Biochemist: The target is a winged helix-turn-helix domain-containing protein, with this sequence: AKKKKKKPLELRELVVRVKNLLWRIDLARPTPQNASENCYMFSGYCLNVMNHTLEHNGEAIKLTRAEYELLLAFVTNPGKVLHRERLLRMLSARRVETPDLRTIDVLVRRLRHKITPELLVTQHGEGYFLASEVY

The starting nanobody, numbered sequentially along its chain, is: QVQLQESGGGLVQAGGSLRLSCAASGSISSFNPLTWYRQAPGKQREWVATMLRSGTVYYASSVEGRFTLSRDNAKNTVYLQMNSLKPEDTAVYYCNLIRRKRSYWGQGTQVTVSS

Predicted structure:
Amino acid sequence: AKKKKKKPLELRELVVRVKNLLWRIDLARPTPQNASENCYMFSGYCLNVMNHTLEHNGEAIKLTRAEYELLLAFVTNPGKVLHRERLLRMLSARRVETPDLRTIDVLVRRLRHKITPELLVTQHGEGYFLASEVY
Amino acid sequence: QVQLQESGGGLVQAGGSLRLSCAASGSISSFNPLTWYRQAPGKQREWVATMLRSGTVYYASSVEGRFTLSRDNAKNTVYLQMNSLKPEDTAVYYCNLIRRKRSYWGQGTQVTVSS
Repeated sequence: AKKKKKKPLELRELVVRVKNLLWRIDLARPTPQNASENCYMFSGYCLNVMNHTLEHNGEAIKLTRAEYELLLAFVTNPGKVLHRERLLRMLSARRVETPDLRTIDVLVRRLRHKITPELLVTQHGEGYFLASEVY
Repeated sequence: QVQLQESGGGLVQAGGSLRLSCAASGSISSFNPLTWYRQAPGKQREWVATMLRSGTVYYASSVEGRFTLSRDNAKNTVYLQMNSLKPEDTAVYYCNLIRRKRSYWGQGTQVTVSS
């Protein structure tokens, strides 16, 4: 079976639903109020693409629009090293003001302060990736 | 509270092998992910390899093909098999295990690869 002719940008809600059907969801511990089909689940976090919020165990984590879009780029590309130039283009396509590559590094640092920092891995000279399964 | 202890480091000639161990004082089956980092003198800490609960393993490009990350849940131990070692692999190696939002670190073990 060919996996993954996914439509990453236009149909994020459909991707979440398809992912839930094709991949095992986290076995035991959905957050009680996040049974929504519109979340990306990773390492106990729930990123809700309908209301642009992040939660962990029911506890809300505030994200700026830029941080949300950066995290979304990672959760839609789990395990892939995303070069800073690619991240810049992805965020610019989402109308996030990103004037240069250093903006990506600042945003990654900010996001590391808001989630378990070791989940966002720097691969020297190449970029960043999310070290988590995503459901 | 889980305590982590790395071992297996030492001095080795280029081309040699070492196996690092990270022993936990309690069960490691609930941790996700499991990661090795290293830090050479005067440099920032560098990611080496990560294992997810699914069994998927990611490696830094500088070590892929030479290093193998594995786990033994019965022994509560994470391993890093390092083959074909190079002088640039010289560093203190740290294991890191994550459970929920908490990150646990070992004290590190020194690996020195002489040319």

Structural biologist: Every structure and binding effect we discuss is computed rather than measured.

Biochemist: Can you tell me whether P33L improves or worsens binding to the target?

Structural biologist: It worsens predicted binding. Pro33, in the binder's CDR1, rests against target Leu119, and with leucine there the complex cannot be modelled with confidence. Leucine is also hydrophobic, so proline's compact shape or its restraint on the backbone may be what matters.

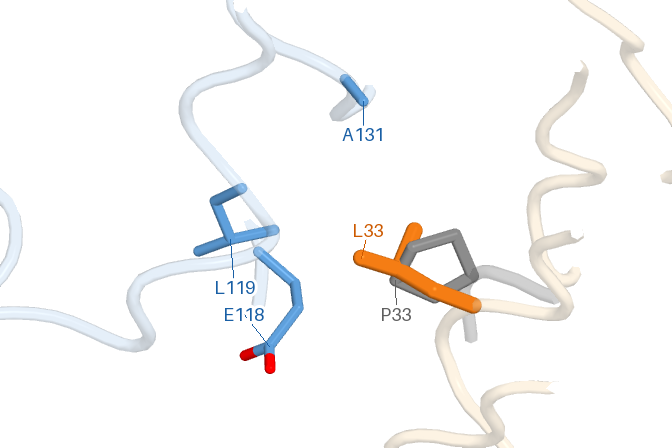
P33L is shown with target Glu118, Leu119 and Ala131, with the old side chain gray, the new one orange and the target's residues blue. The close-ups each come from a single predicted structure, whose polar contacts are dashed; the text follows the consensus of the predictions, so the two can differ.

Biochemist: How does the N96K substitution alter the interaction between binder and target?

Structural biologist: The predicted interaction is greatly diminished. Asn96 in CDR3 only grazes target Glu118, and the lysine candidate has no reliable placement. A positive charge near a glutamate sounds attractive, but there may be too little room for so long a side chain.

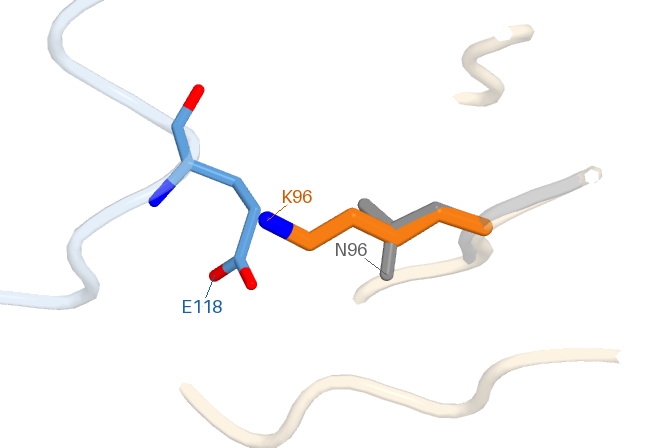
N96K is laid onto the earlier design's pose, beside target Glu118.

Biochemist: Suppose I say Y59L would impair recognition of the target. True?

Structural biologist: Not true; recognition is predicted to improve, and this candidate becomes the working design. Neither tyrosine nor leucine at this CDR2 position keeps a consistent contact with the target, so the contacts don't explain the gain.

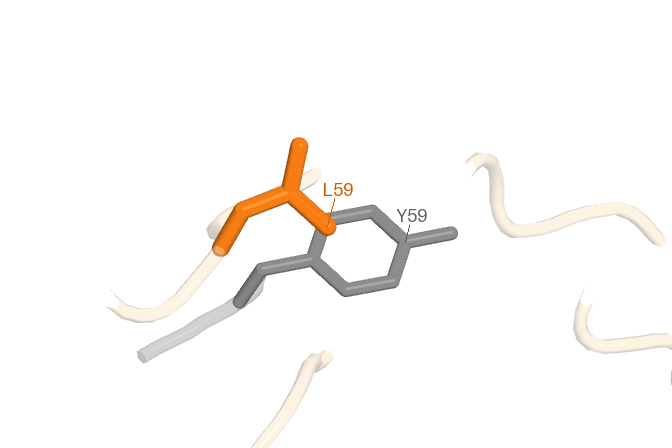
Y59L is shown with no target residue close enough to be drawn.

Biochemist: Does L52V improve or worsen binding?

Structural biologist: It worsens predicted binding considerably. Leu52 in CDR2 lies against target Ser132 and Glu133, whereas valine leaves the binding arrangement uncertain. Valine is shorter and branches nearer the backbone, so it probably cannot cover the same surface.

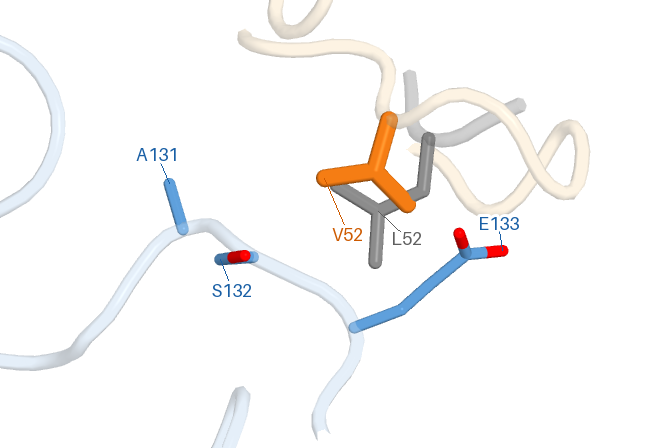
L52V is shown with target Ala131, Ser132 and Glu133.

Biochemist: Tell me how S54G alters the interaction.

Structural biologist: It leaves the predicted interaction about the same, and the working design keeps serine. Ser54 in CDR2 sits against target Glu133 and hydrogen-bonds to it through both side chain and backbone. Glycine retains only the backbone bond, which suggests the hydroxyl adds little here.

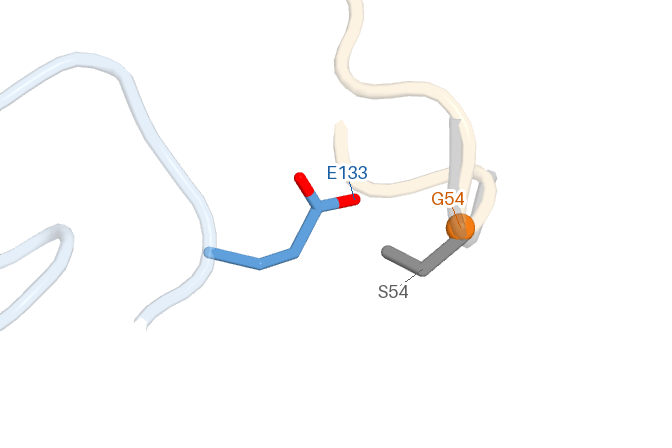
S54G is shown beside target Glu133.

Biochemist: R100P would impair recognition. True or false?

Structural biologist: True, recognition is expected to be impaired. Arg100 in CDR3 has no lasting contact with the target, while proline brushes target Ser43 and His56. Such light contact may not repay the cost of restricting the loop's backbone with a ring.

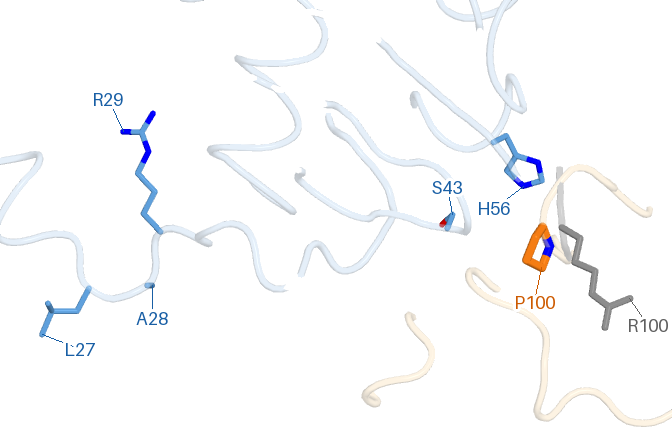
R100P is shown with target Leu27, Ala28, Arg29, Ser43 and His56.

Biochemist: Would S103K improve or worsen binding?

Structural biologist: It worsens predicted binding a great deal. Ser103 in CDR3 hydrogen-bonds to target Glu118, and no convincing complex emerges with lysine. A short hydroxyl seems to meet the carboxylate at a distance that lysine would overshoot, despite its complementary charge.

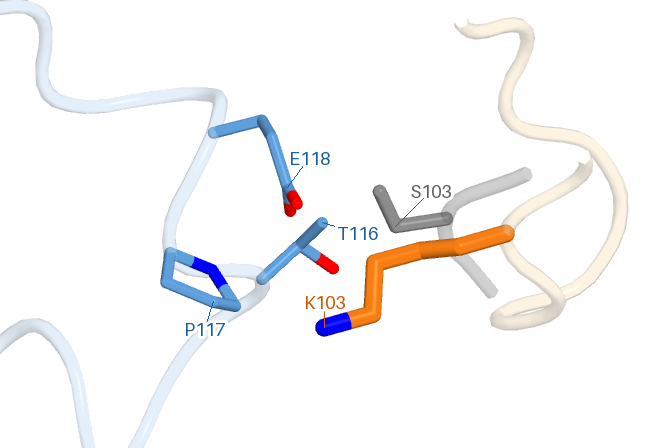
S103K is shown with target Thr116, Pro117 and Glu118.

Biochemist: What does P33D do to the interaction?

Structural biologist: The computed interaction is sharply diminished. The binder's Pro33 leans on target Leu119, but the aspartate candidate cannot be placed reliably. A carboxylate is a poor partner for a nonpolar side chain. Since leucine also loses here, I infer that proline's shape counts along with its nonpolar surface.

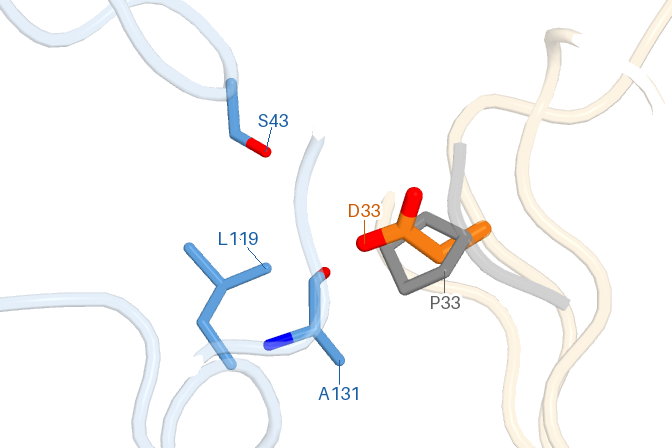
P33D is laid onto the earlier design's pose, with target Ser43, Leu119 and Ala131.

Biochemist: Is it true that L52S would impair recognition?

Structural biologist: True, predicted recognition is severely impaired. The binder's Leu52 covers target Ser132 and Glu133, and with serine the model finds no dependable fit. Polar neighbors don't necessarily call for a polar residue. Taken with valine, this points to a need for leucine's reach and bulk.

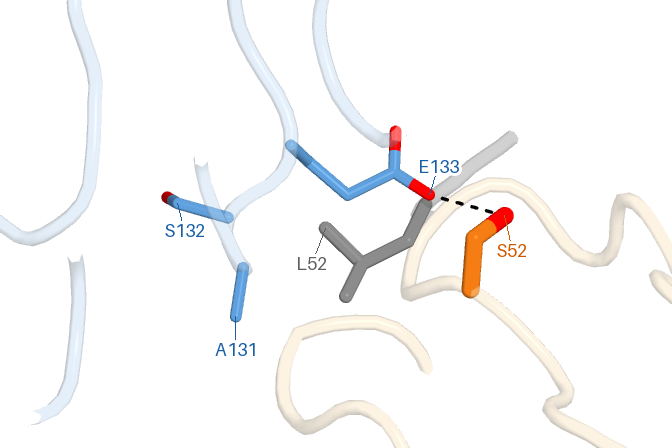
L52S is shown with target Ala131, Ser132 and Glu133.

Biochemist: Can you tell me whether R100G improves or worsens binding?

Structural biologist: It greatly improves predicted binding, and joins Y59L in the working design. Where the binder's Arg100 has no stable partner, Gly100 hydrogen-bonds through its backbone to target Thr116. Next door, binder Lys101 gains a salt bridge with target Glu59. Glycine permits backbone angles that arginine disfavors and proline forbids, which may let CDR3 settle against the target.

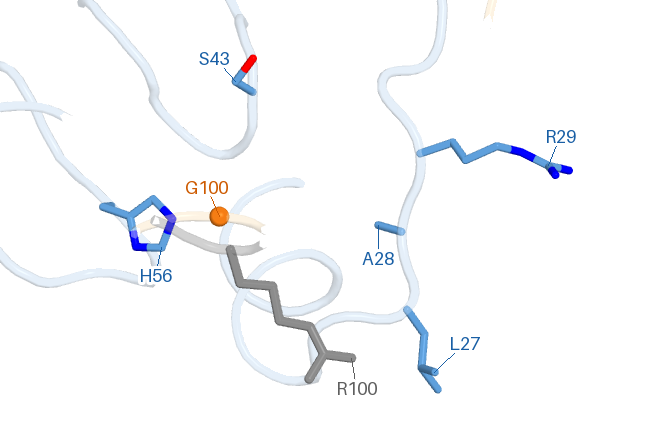
R100G is shown with target Leu27, Ala28, Arg29, Ser43 and His56.

Biochemist: How does the T50S substitution alter the interaction?

Structural biologist: The modelled interaction is essentially unaltered, so threonine stays. Thr50 in CDR2 makes only glancing contact with target Ala131, and serine makes none that persists. The methyl group that distinguishes them appears to contribute little.

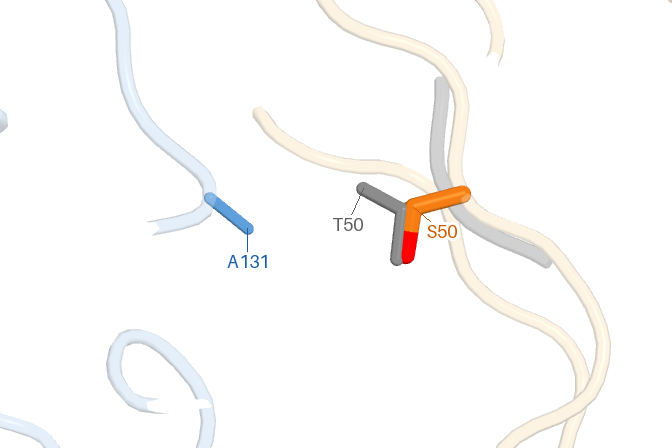
T50S is shown beside target Ala131.

Biochemist: G100H would impair recognition of the target. True?

Structural biologist: True, and the predicted loss is large. The backbone hydrogen bond from binder Gly100 to target Thr116 disappears, and histidine finds no regular contact in exchange. Like the arginine and proline results, this fits a loop that benefits from glycine's flexibility or its lack of bulk.

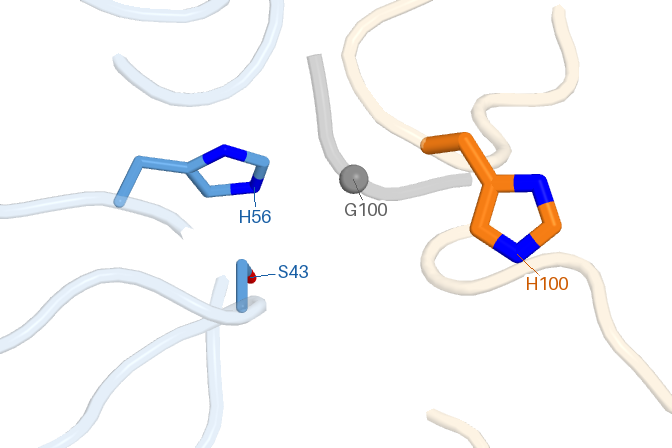
G100H is shown with target Ser43 and His56.

Biochemist: On the current working design, does N96K improve or worsen binding?

Structural biologist: It again worsens predicted binding by a wide margin. Binder Asn96 still lightly touches target Glu118, and lysine again yields no trustworthy complex. The substitutions at binder positions 59 and 100 apparently do nothing to accommodate it.

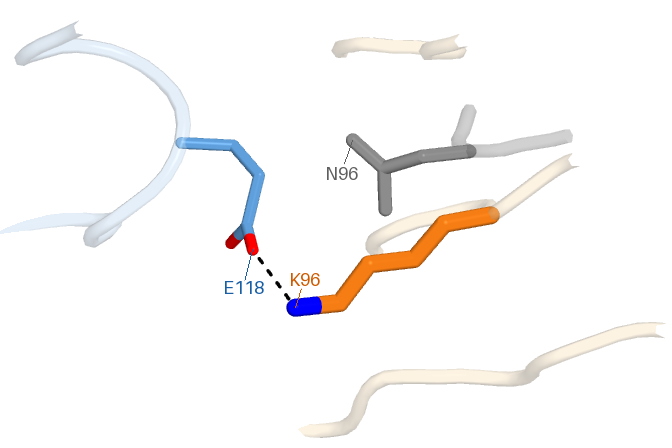
N96K is shown beside target Glu118.

Biochemist: Tell me how Y58D changes the interaction.

Structural biologist: The predicted interaction is strongly diminished. Tyr58 in CDR2 lies against target Gly79 and Phe129, and with aspartate the binder's placement becomes doubtful. A broad aromatic ring suits a phenylalanine and the exposed backbone of a glycine. Aspartate probably loses that coverage and brings a charge that is costly to bury.

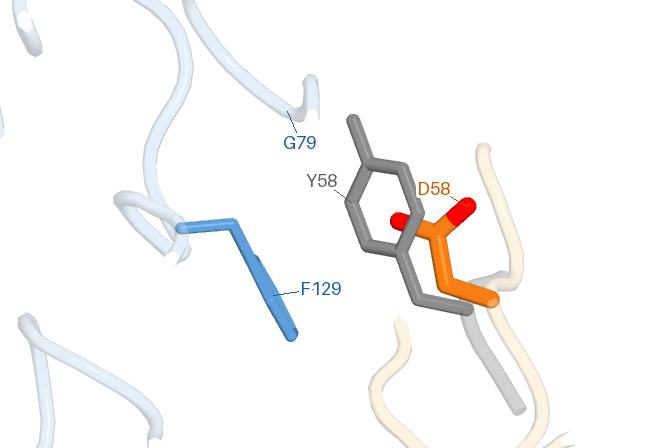
Y58D is shown with target Gly79 and Phe129.

Biochemist: Would it be true to say S103H impairs recognition?

Structural biologist: True, recognition is expected to suffer badly. Binder Ser103 offers its hydroxyl to target Glu118, while the histidine candidate has no well-defined binding mode. Histidine can donate hydrogen bonds too, as can lysine, so size is the likelier problem for both.

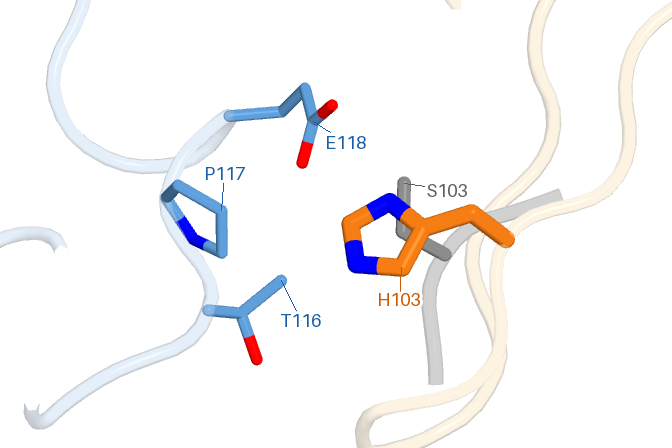
S103H is shown with target Thr116, Pro117 and Glu118.

Biochemist: Does I98F improve or worsen binding to the target?

Structural biologist: It worsens predicted binding severely. Ile98 in CDR3 nestles against target Thr116, Glu118 and Leu119, and phenylalanine leaves the complex unresolved. Its larger, rigid ring may crowd this stretch of the target.

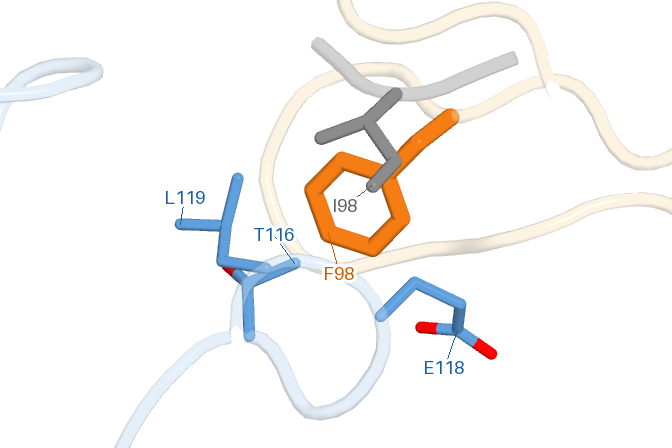
I98F is shown with target Thr116, Glu118 and Leu119.

Biochemist: How does I98S alter the interaction?

Structural biologist: The predicted interaction is enhanced, and the working design takes the substitution. Binder Ser98 trades isoleucine's packing against target Thr116, Glu118 and Leu119 for a hydrogen bond to Glu118. Given the phenylalanine result, a small donor seems to suit this spot better than hydrophobic bulk.

The binder also shifts. Its Asn32 switches hydrogen-bond partner from target Glu133 to Ser43, its Pro33 comes against target Glu118, and its Thr56 gains a hydrogen bond to target Glu133. Binder Trp47 loses contact with target Gln123, and binder Ser54 loses its backbone bond to Glu133. The gain may therefore reflect the whole rearrangement.

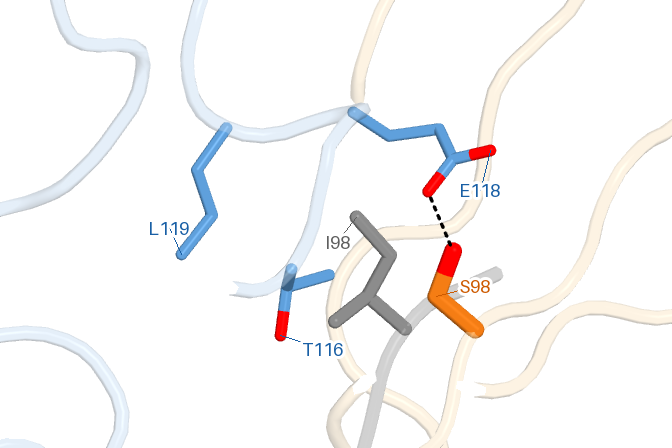
I98S is shown with target Thr116, Glu118 and Leu119.

Biochemist: Which design comes out best overall?

Structural biologist: The one carrying Y59L/I98S/R100G. It is predicted to bind far better than the starting nanobody, and its interface is modelled with confidence. Its sequence is: QVQLQESGGGLVQAGGSLRLSCAASGSISSFNPLTWYRQAPGKQREWVATMLRSGTVYLASSVEGRFTLSRDNAKNTVYLQMNSLKPEDTAVYYCNLSRGKRSYWGQGTQVTVSS

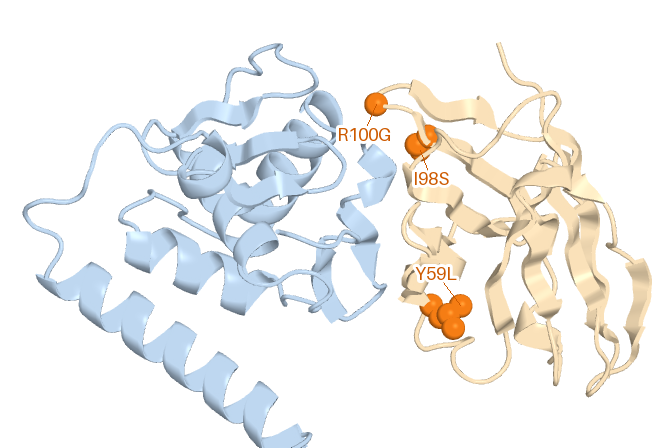
The whole final complex is shown with the target pale blue, the binder pale orange and the side chains that differ from the start as orange spheres.

Biochemist: What does this target want from a binder?

Structural biologist: The predictions favor short, neutral hydrogen-bond donors around Glu118, which sits in a target helix. Binder Asn96, Ser98 and Ser103 all bond to it, while binder Pro33 and Tyr37 lie against it. They also favor glycine at binder position 100, whose backbone bonds to target Thr116. In the final model, binder Lys101 bonds to the backbone of target His113 and rests along Lys114 and Ile115.

Elsewhere, they favor well-fitted nonpolar and aromatic side chains on the binder: Pro33 against target Leu119, Leu52 across target Ala131 to Glu133, and Tyr58 against target Phe129 and Ala131. Framework Trp47 covers target Val121 and Phe129, and binder Asn32, Thr56 and Ser61 bond to target Ser43, Glu133 and Gln123 respectively, though no candidate tests those residues. Leucine is favored over tyrosine at binder position 59 for reasons the contacts don't reveal.

Biochemist: And what should a designer avoid?

Structural biologist: The predictions disfavor long or bulky side chains near target Glu118, even positively charged ones: lysine at binder position 96, lysine or histidine at 103, and phenylalanine at 98. They also disfavor shortening binder Leu52, replacing its Pro33 with leucine or aspartate, exchanging its Tyr58 for aspartate, and giving up its Gly100. Trimming binder Thr50 or Ser54 looks neutral, although both results come from before the shift that accompanies I98S.